# A nanobody against a Roadblock/LAMTOR2 domain-containing protein

Here is our target: MAKGLEETLDDLQEIEGVEACILYRIDGVPITLRARGYQEHLLETMFWLEKQIKQVLGEMNKEGLTETIFYFRSNRILMAPSSRSTVLVTITDAEANQQLTSLETLRASKIIGECVT

And here is the starting nanobody: EVQLVESGGGVVQPGGSLRLSCAASGFGFIIQPMYWYRQAAGIERELIARITRGGSAYYVDSVKGRFTISRDNSENTMYLQMNSLRAEDTGLYYCAAIALRIRSGTFYLYWGQGTLVTVSS

Here is the predicted structure of the unmutated complex.
């Protein structure tokens, strides 16, 4: 059986260093999320993410964008289109294994793309 | 799990008032921030107001001064008092909430089904 959307987010959230994962519509509306860390900044970050998704990813997705990574002093934010209408966002601490978390975010985005069609 | 149910939508004349409610039910969760979104026909769903568990409110500019968000944590219910309603306020109003699952310490996002507000001249 194919892995479901909620199970995919649960698995991604359990990876060491992943503090939150959020599924957005491409218009910036959050669909679902998991967050165990990053609690005090979560609302501010979601507000910022909505703006980035609406203003940037809508245009860049036409150009074949596969992922965007923002590096902050203490965190990383990975953004990967998961379908024509959705974007998967993974927030990690700066010490997380970048190769692993990027690979697993892209893998999750593909699974989610199959679920939302 | 958590269920969110909106109510209080209806038809009202321009300049009128309406009060929306969103009741959260479920076990093993603490409801954290709650949100009102709205969606007019042919337009993307938009955030209009949010309120923290502590009562701090935020509004988008288009509703500031006209709408008031509030909550009653003992009833797990959020309200939206809408005054001075205009035709452009017509739409489906959605409740959303982030809830803490006590056993895991993990936050989840939940959506309601929406309640329709029609402002007709």
């Amino acid at each position: 059986m194919a892995k479901g959307l909620e199970e995919t987010l649960d698995d991604l959230q359990e990876i060491e260093g992943v503090e939150a994962c959020i599924l957005y519509r491409i218009d910036g509306v959050p669909i679902t999320l998991r967050a165990r860390g990053y609690q005090e900044h979560l609302l501010e970050t979601m507000f910022w993410l909505e703006k980035q998704i609406k203003q940037v990813l809508g245009e860049m997705n036409k150009e074949g964008l596969t992922e965007t990574i923002f590096y902050f002093r203490s965190n990383r934010i990975l953004m990967a289109p998961s379908s024509r209408s959705t974007v998967l966002v993974t927030i990690t601490d700066a010490e997380a294994n970048q190769q692993l978390t990027s690979l697993e975010t892209l893998r999750a985005s593909k699974i989610i793309g199959e679920c939302v069609t | 799990e958590v269920q969110l149910v909106e109510s209080g939508g209806g038809v009202v004349q321009p300049g009128g008032s309406l009060r929306l409610s969103c009741a959260a039910s479920g076990f093993g969760f603490i409801i954290q921030p709650m949100y009102w979104y709205r969606q007019a026909a042919g337009i993307e769903r938009e955030l209009i107001a949010r309120i923290t568990r502590g009562g701090s409110a935020y509004y988008v500019d288009s509703v500031k001064g006209r709408f008031t968000i509030s909550r009653d944590n003992s009833e797990n219910t959020m309200y939206l008092q809408m005054n001075s309603l205009r035709a452009e306020d017509t739409g489906l109003y959605y409740c959303a909430a982030i809830a803490l699952r006590i056993r895991s310490g993990t936050f989840y996002l939940y959506w309601g089904q929406g309640t329709l507000v029609t402002v007709s001249s």

The site is a target strand, Ile31 to Arg36, with its flanking loops and a helix carrying Leu43, Met46 and Phe47. The binder lays its CDR3 loop along the strand, while CDR1 and CDR2 meet the helix. Numbering is sequential along each chain and follows no antibody scheme. All structures and outcomes here are computed predictions, not measurements.

## Round 1: Y108M

We compare the Y108M variant with the starting design, our first running best, and its predicted binding is worse. In CDR3, Tyr108 rests against the target's Arg34, whereas methionine only grazes Leu33 and Arg34. A flat aromatic ring probably suits arginine better than a flexible chain does. We keep tyrosine.

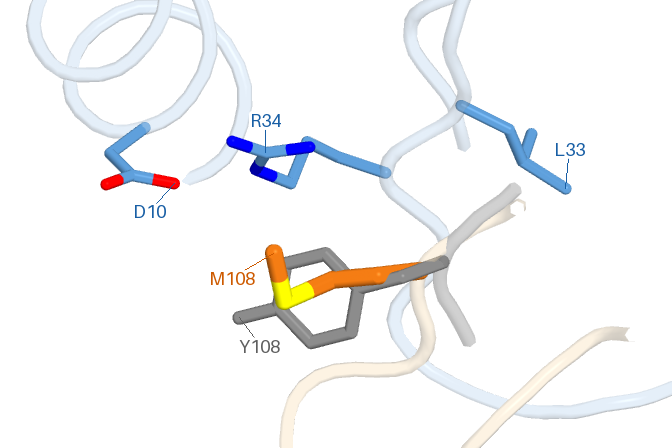
Here is Y108M, with the old side chain gray, the new one orange, and the target's Asp10, Leu33 and Arg34 blue. These views use one predicted model apiece and draw its polar contacts as dashes; a bond that most other predictions lack is treated as absent in the text.

## Round 2: P33T, I98L, Y108V

With P33T, I98L and Y108V, the binder's predicted hold is far weaker. Beforehand, Pro33 in CDR1 meets the target's Leu43, while Ile98 and Tyr108 in CDR3 meet its Leu33 and Arg34. Afterward, the binder cannot be placed reliably, so we have no new contacts to read. We drop all three substitutions without singling one out.

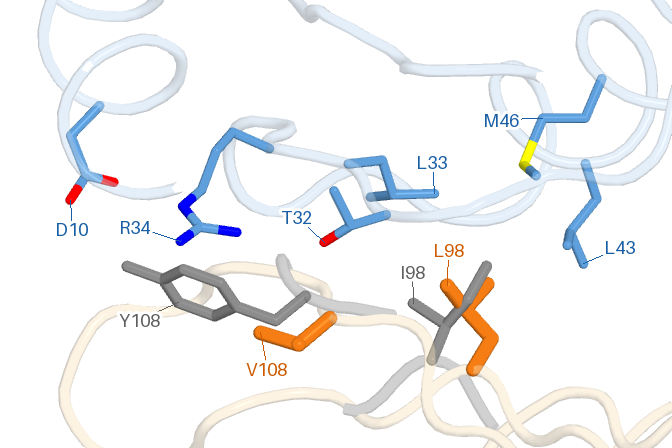
I98L and Y108V appear with the target's Leu33, Arg34, Leu43 and Met46.

## Round 3: Y58T

Should Y58T be made, recognition of the target is expected to continue much as before. Tyr58 in CDR2 leans on the target's Phe47, and the smaller threonine finds no lasting partner. That aromatic contact therefore seems dispensable, though the running best retains it.

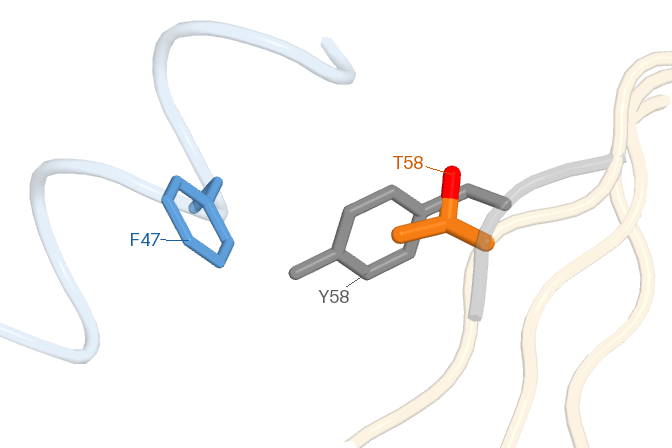
Y58T is shown beside the target's Phe47.

## Round 4: L109Y

What happens to predicted binding with L109Y is that it goes down. Leu109 in CDR3 nestles against the target's Pro30, Ile31, Thr32 and Leu33. Tyrosine loses Ile31 and reaches Met46, which suggests that its larger ring fits the strand less snugly. Leucine stays.

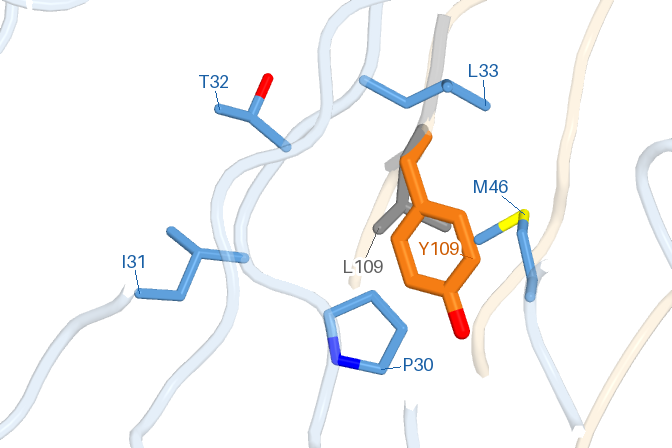
L109Y sits among the target's Pro30, Ile31, Thr32, Leu33 and Met46.

## Round 5: R50I, G105D, Y108D

Next come R50I, G105D and Y108D, and the computed verdict is detrimental. The binder adopts a different pose. In CDR2, position 50 trades a light touch on the target's Phe47 for packing against Leu43 and Met46. Binder position 105 moves from skimming the target's Ala35 and Arg36 to skimming its chain ends, and position 108 leaves Arg34 to brush the target's Arg25. With so much moving, we cannot apportion blame, and nothing is kept.

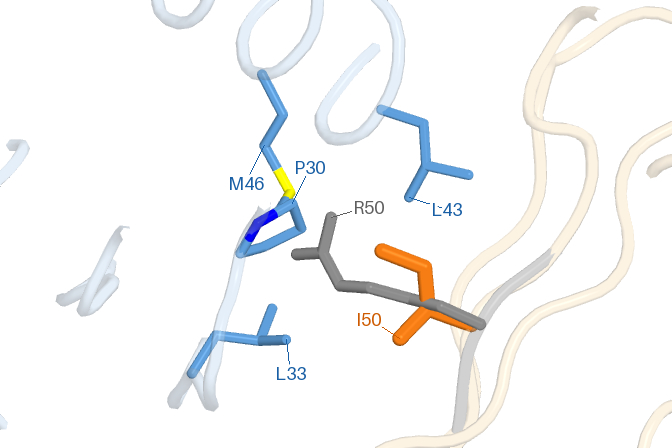
R50I is drawn with the old binder laid onto the new pose, near the target's Leu43 and Met46.

## Round 6: L100E

Set against the running best, the L100E variant is predicted to bind better. Neither leucine nor glutamate makes a steady target contact at this CDR3 position, so the contacts do not explain the gain. We carry Glu100 forward.

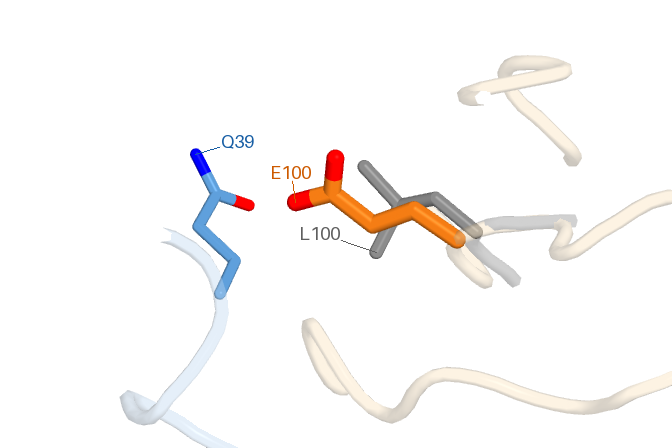
L100E appears with the target's Gln39.

## Round 7: F107Y

In the F107Y variant, the modelled hold is essentially unchanged. Either CDR3 residue forms a backbone hydrogen bond with the target's Ala35 and lies against Ala35 and Gln39. The extra hydroxyl apparently adds little, and we continue with phenylalanine.

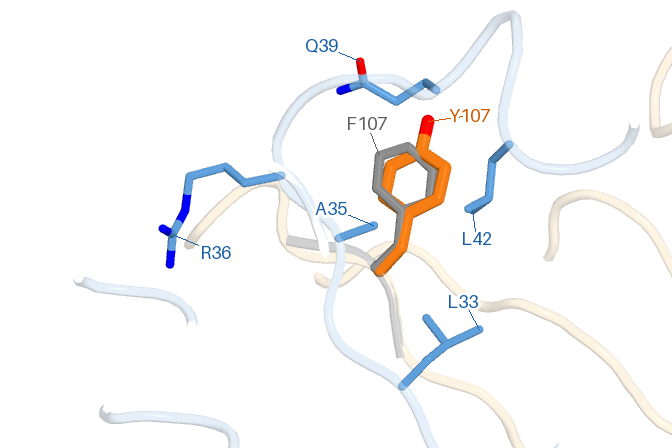
F107Y is shown with the target's Ala35, Arg36 and Gln39.

## Round 8: G105F

Make G105F, and recognition is predicted to deteriorate. At this CDR3 position, glycine and phenylalanine both merely brush the target's Ala35 and Arg36, so the contacts offer no explanation. Perhaps this version of the loop accommodates a bulky ring poorly. Glycine remains.

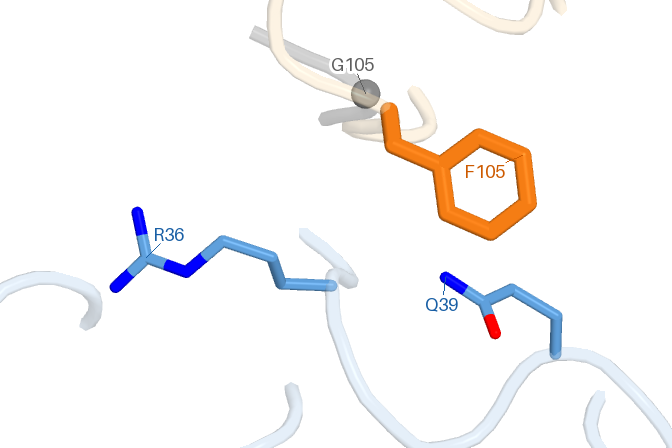
G105F appears beside the target's Arg36 and Gln39.

## Round 9: T52F, G105D, L109V

With T52F, G105D and L109V, predicted binding goes down sharply. Thr52 in CDR2 starts out grazing the target's Leu43, the binder's Gly105 skims the strand, and its Leu109 covers the target's Pro30 to Leu33. The variant has no dependable pose. Shortening Leu109 could cost packing, but the other substitutions may matter as much, and we discard the set.

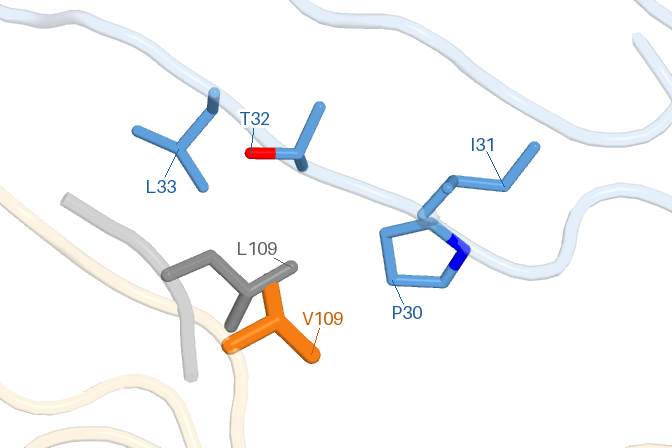
L109V is drawn with the target's Pro30, Ile31, Thr32 and Leu33.

## Round 10: Y108L

For Y108L, the computed verdict is strongly detrimental. The binder's leucine still lies against the target's Arg34, just as tyrosine does, so contact alone cannot explain the loss. Recalling methionine, we can infer that the tyrosine ring matters, perhaps through a cation–π interaction. Tyr108 stays.

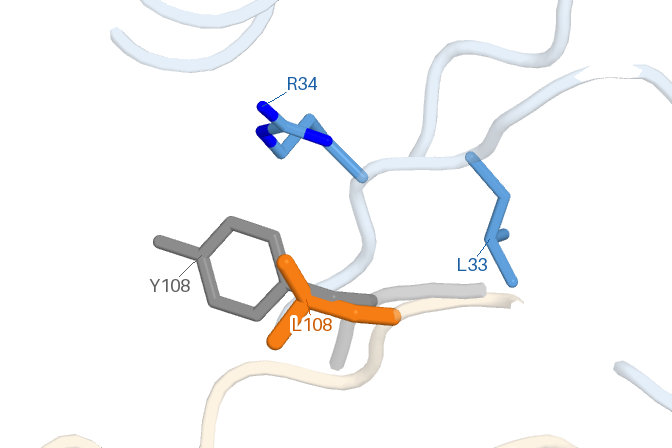
Y108L is shown with the target's Leu33 and Arg34.

## Round 11: S56T, T106R, F107S

We weigh S56T, T106R and F107S together against the running best, and predicted binding is better. Position 56 in CDR2 has no stable partner before or after. In CDR3, Thr106 only grazes the target's Arg34 and Ala35, whereas Arg106 forms a salt bridge with its Glu14, close to its like-charged Arg36.

The binder's Ser107 gives up phenylalanine's packing, keeps the backbone bond to the target's Ala35, and adds a hydrogen bond to the backbone of its Gly37. The binder's Gly105 also gains a backbone bond with Gly37, while Ile98 leaves the target's Leu33. Closer backbone pairing may explain the gain, though no substitution is isolated. All three go forward.

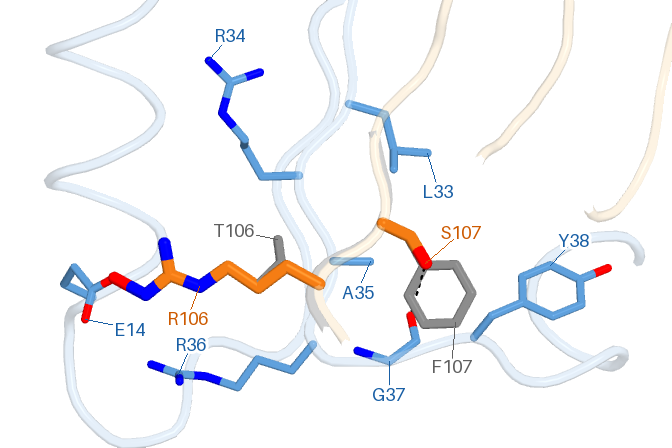
F107S and T106R appear with the target's Glu14, Ala35, Arg36 and Gly37.

## Round 12: G105L

In the G105L variant, the predicted hold is about the same. Leucine preserves glycine's backbone bond with the target's Gly37, and the binder's Glu100 gains a hydrogen bond to the backbone of the target's Tyr38. Position 105 seems to contribute through its main chain here, with room for leucine. We stay with glycine.

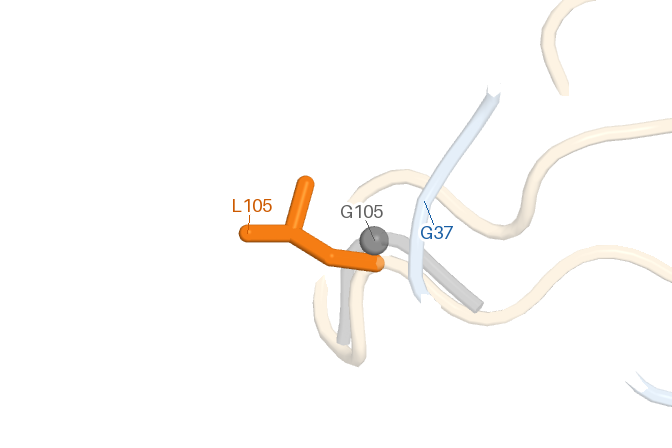
G105L is drawn beside the target's Gly37.

## Round 13: R106T

Should R106T be made, recognition is expected to improve. The restored threonine only brushes the target's Arg34, Ala35 and Gly37. The salt bridge to the target's Glu14 goes, but so does the positive charge beside its Arg36, and plausibly that repulsion outweighs the bridge. We keep Thr106. Notice that this points to S56T, F107S or both as the source of the gain in round 11.

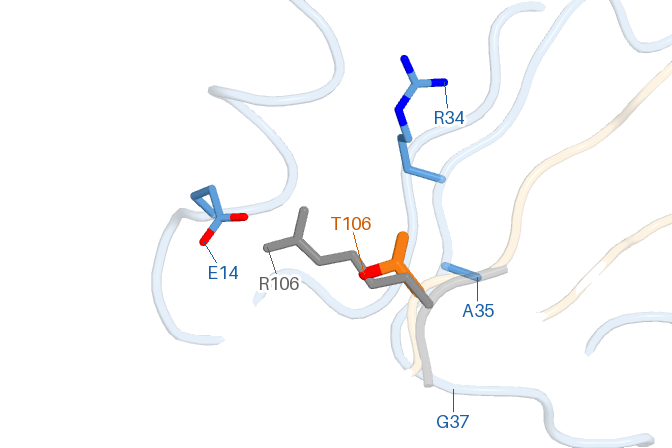
R106T appears with the target's Glu14, Arg34, Ala35 and Gly37.

## Round 14: I98L, E100Q, S107D

What happens with I98L, E100Q and S107D is that predicted binding falls steeply. Binder position 98 shifts from the target's Met46 to Leu33, and position 100 loses its contact with the target's Gly37. Asp107 keeps the bond to the target's Ala35, but exchanges Gly37 for packing and hydrogen bonding at Tyr38.

In the framework, Glu44 gains a salt bridge with the target's Lys54, while Trp111 loses its hydrogen bond to the target's Ile31. The disturbance seems to spread along the interface, and we keep none of these substitutions.

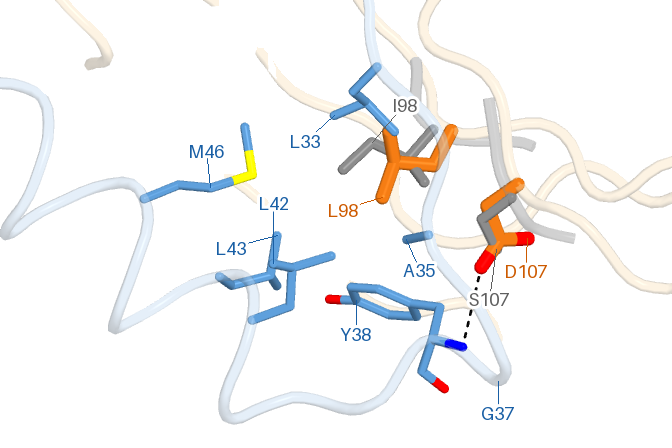
S107D and I98L are shown with the target's Leu33, Ala35, Gly37, Tyr38 and Met46.

## Round 15: P33I

For P33I, the computed verdict is detrimental. Pro33 in CDR1 touches both Tyr38 and Leu43 on the target, and isoleucine retains only Leu43. The binder's Ile98 regains the target's Leu33, apparently without compensating. Proline's compact ring may fit this spot better, and it stays.

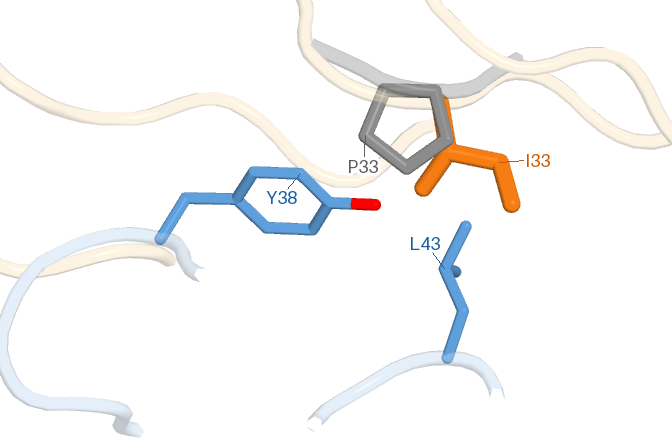
P33I appears beside the target's Tyr38 and Leu43.

## Round 16: E100V, S107D, Y108L

Compared with the running best, the variant with E100V, S107D and Y108L is predicted to bind far worse. Binder position 100 trades contact with the target's Gly37 for a faint touch on Tyr38. Asp107 again moves a hydrogen bond from the target's Gly37 to Tyr38, Leu108 still meets its Arg34, and Trp111 again loses the bond to its Ile31. Y108L is damaging alone, so we cannot tell what the others add. Nothing is carried forward.

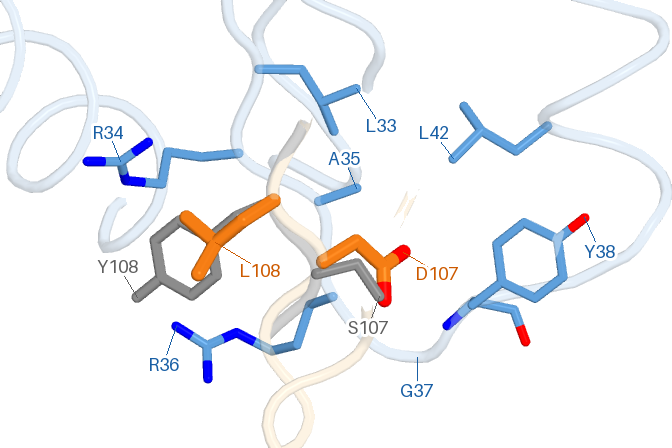
S107D and Y108L are drawn with the target's Arg34, Ala35, Gly37 and Tyr38.

## What this target wants

The best of the series comes from round 13. It carries S56T, L100E and F107S, has a confidently modelled interface, and is predicted to bind far better than the start.

Here is its sequence: EVQLVESGGGVVQPGGSLRLSCAASGFGFIIQPMYWYRQAAGIERELIARITRGGTAYYVDSVKGRFTISRDNSENTMYLQMNSLRAEDTGLYYCAAIAERIRSGTSYLYWGQGTLVTVSS

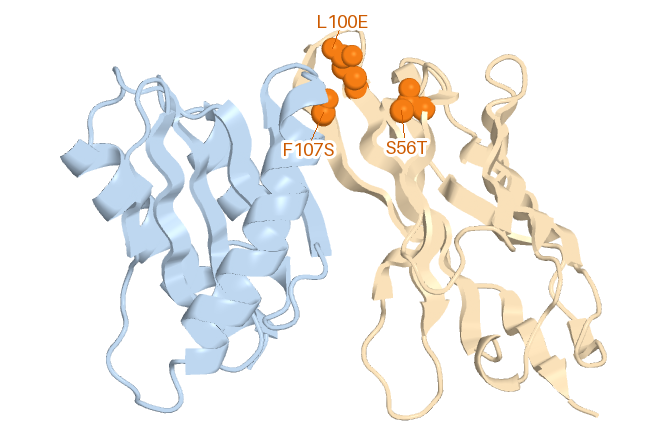
The whole complex shows the target in pale blue, the binder in pale orange, and the side chains that differ from the start as orange spheres.

The predictions favor a CDR3 that pairs its backbone with the target's Ala35 and Gly37, through a small polar serine at 107 and glycine at 105, where leucine is also tolerated. They favor tyrosine at 108 against the target's Arg34, leucine at 109 against its Pro30 and Thr32, and a compact proline at 33 against its Tyr38 and Leu43. Glutamate is preferred to leucine at 100, for unclear reasons, and neutral threonine to arginine at 106. The framework's Trp111, never varied, covers the target's Val29 and Pro30 and bonds to the backbone there.

On the binder, the predictions argue against replacing Tyr108 with a nonaromatic chain, enlarging Leu109 to tyrosine, or placing positive charge beside the target's Arg36, even for a salt bridge. Phenylalanine at 105 fares poorly in the one setting tried. Aspartate at 105 or 107 also deserves caution, although we see each only alongside other substitutions.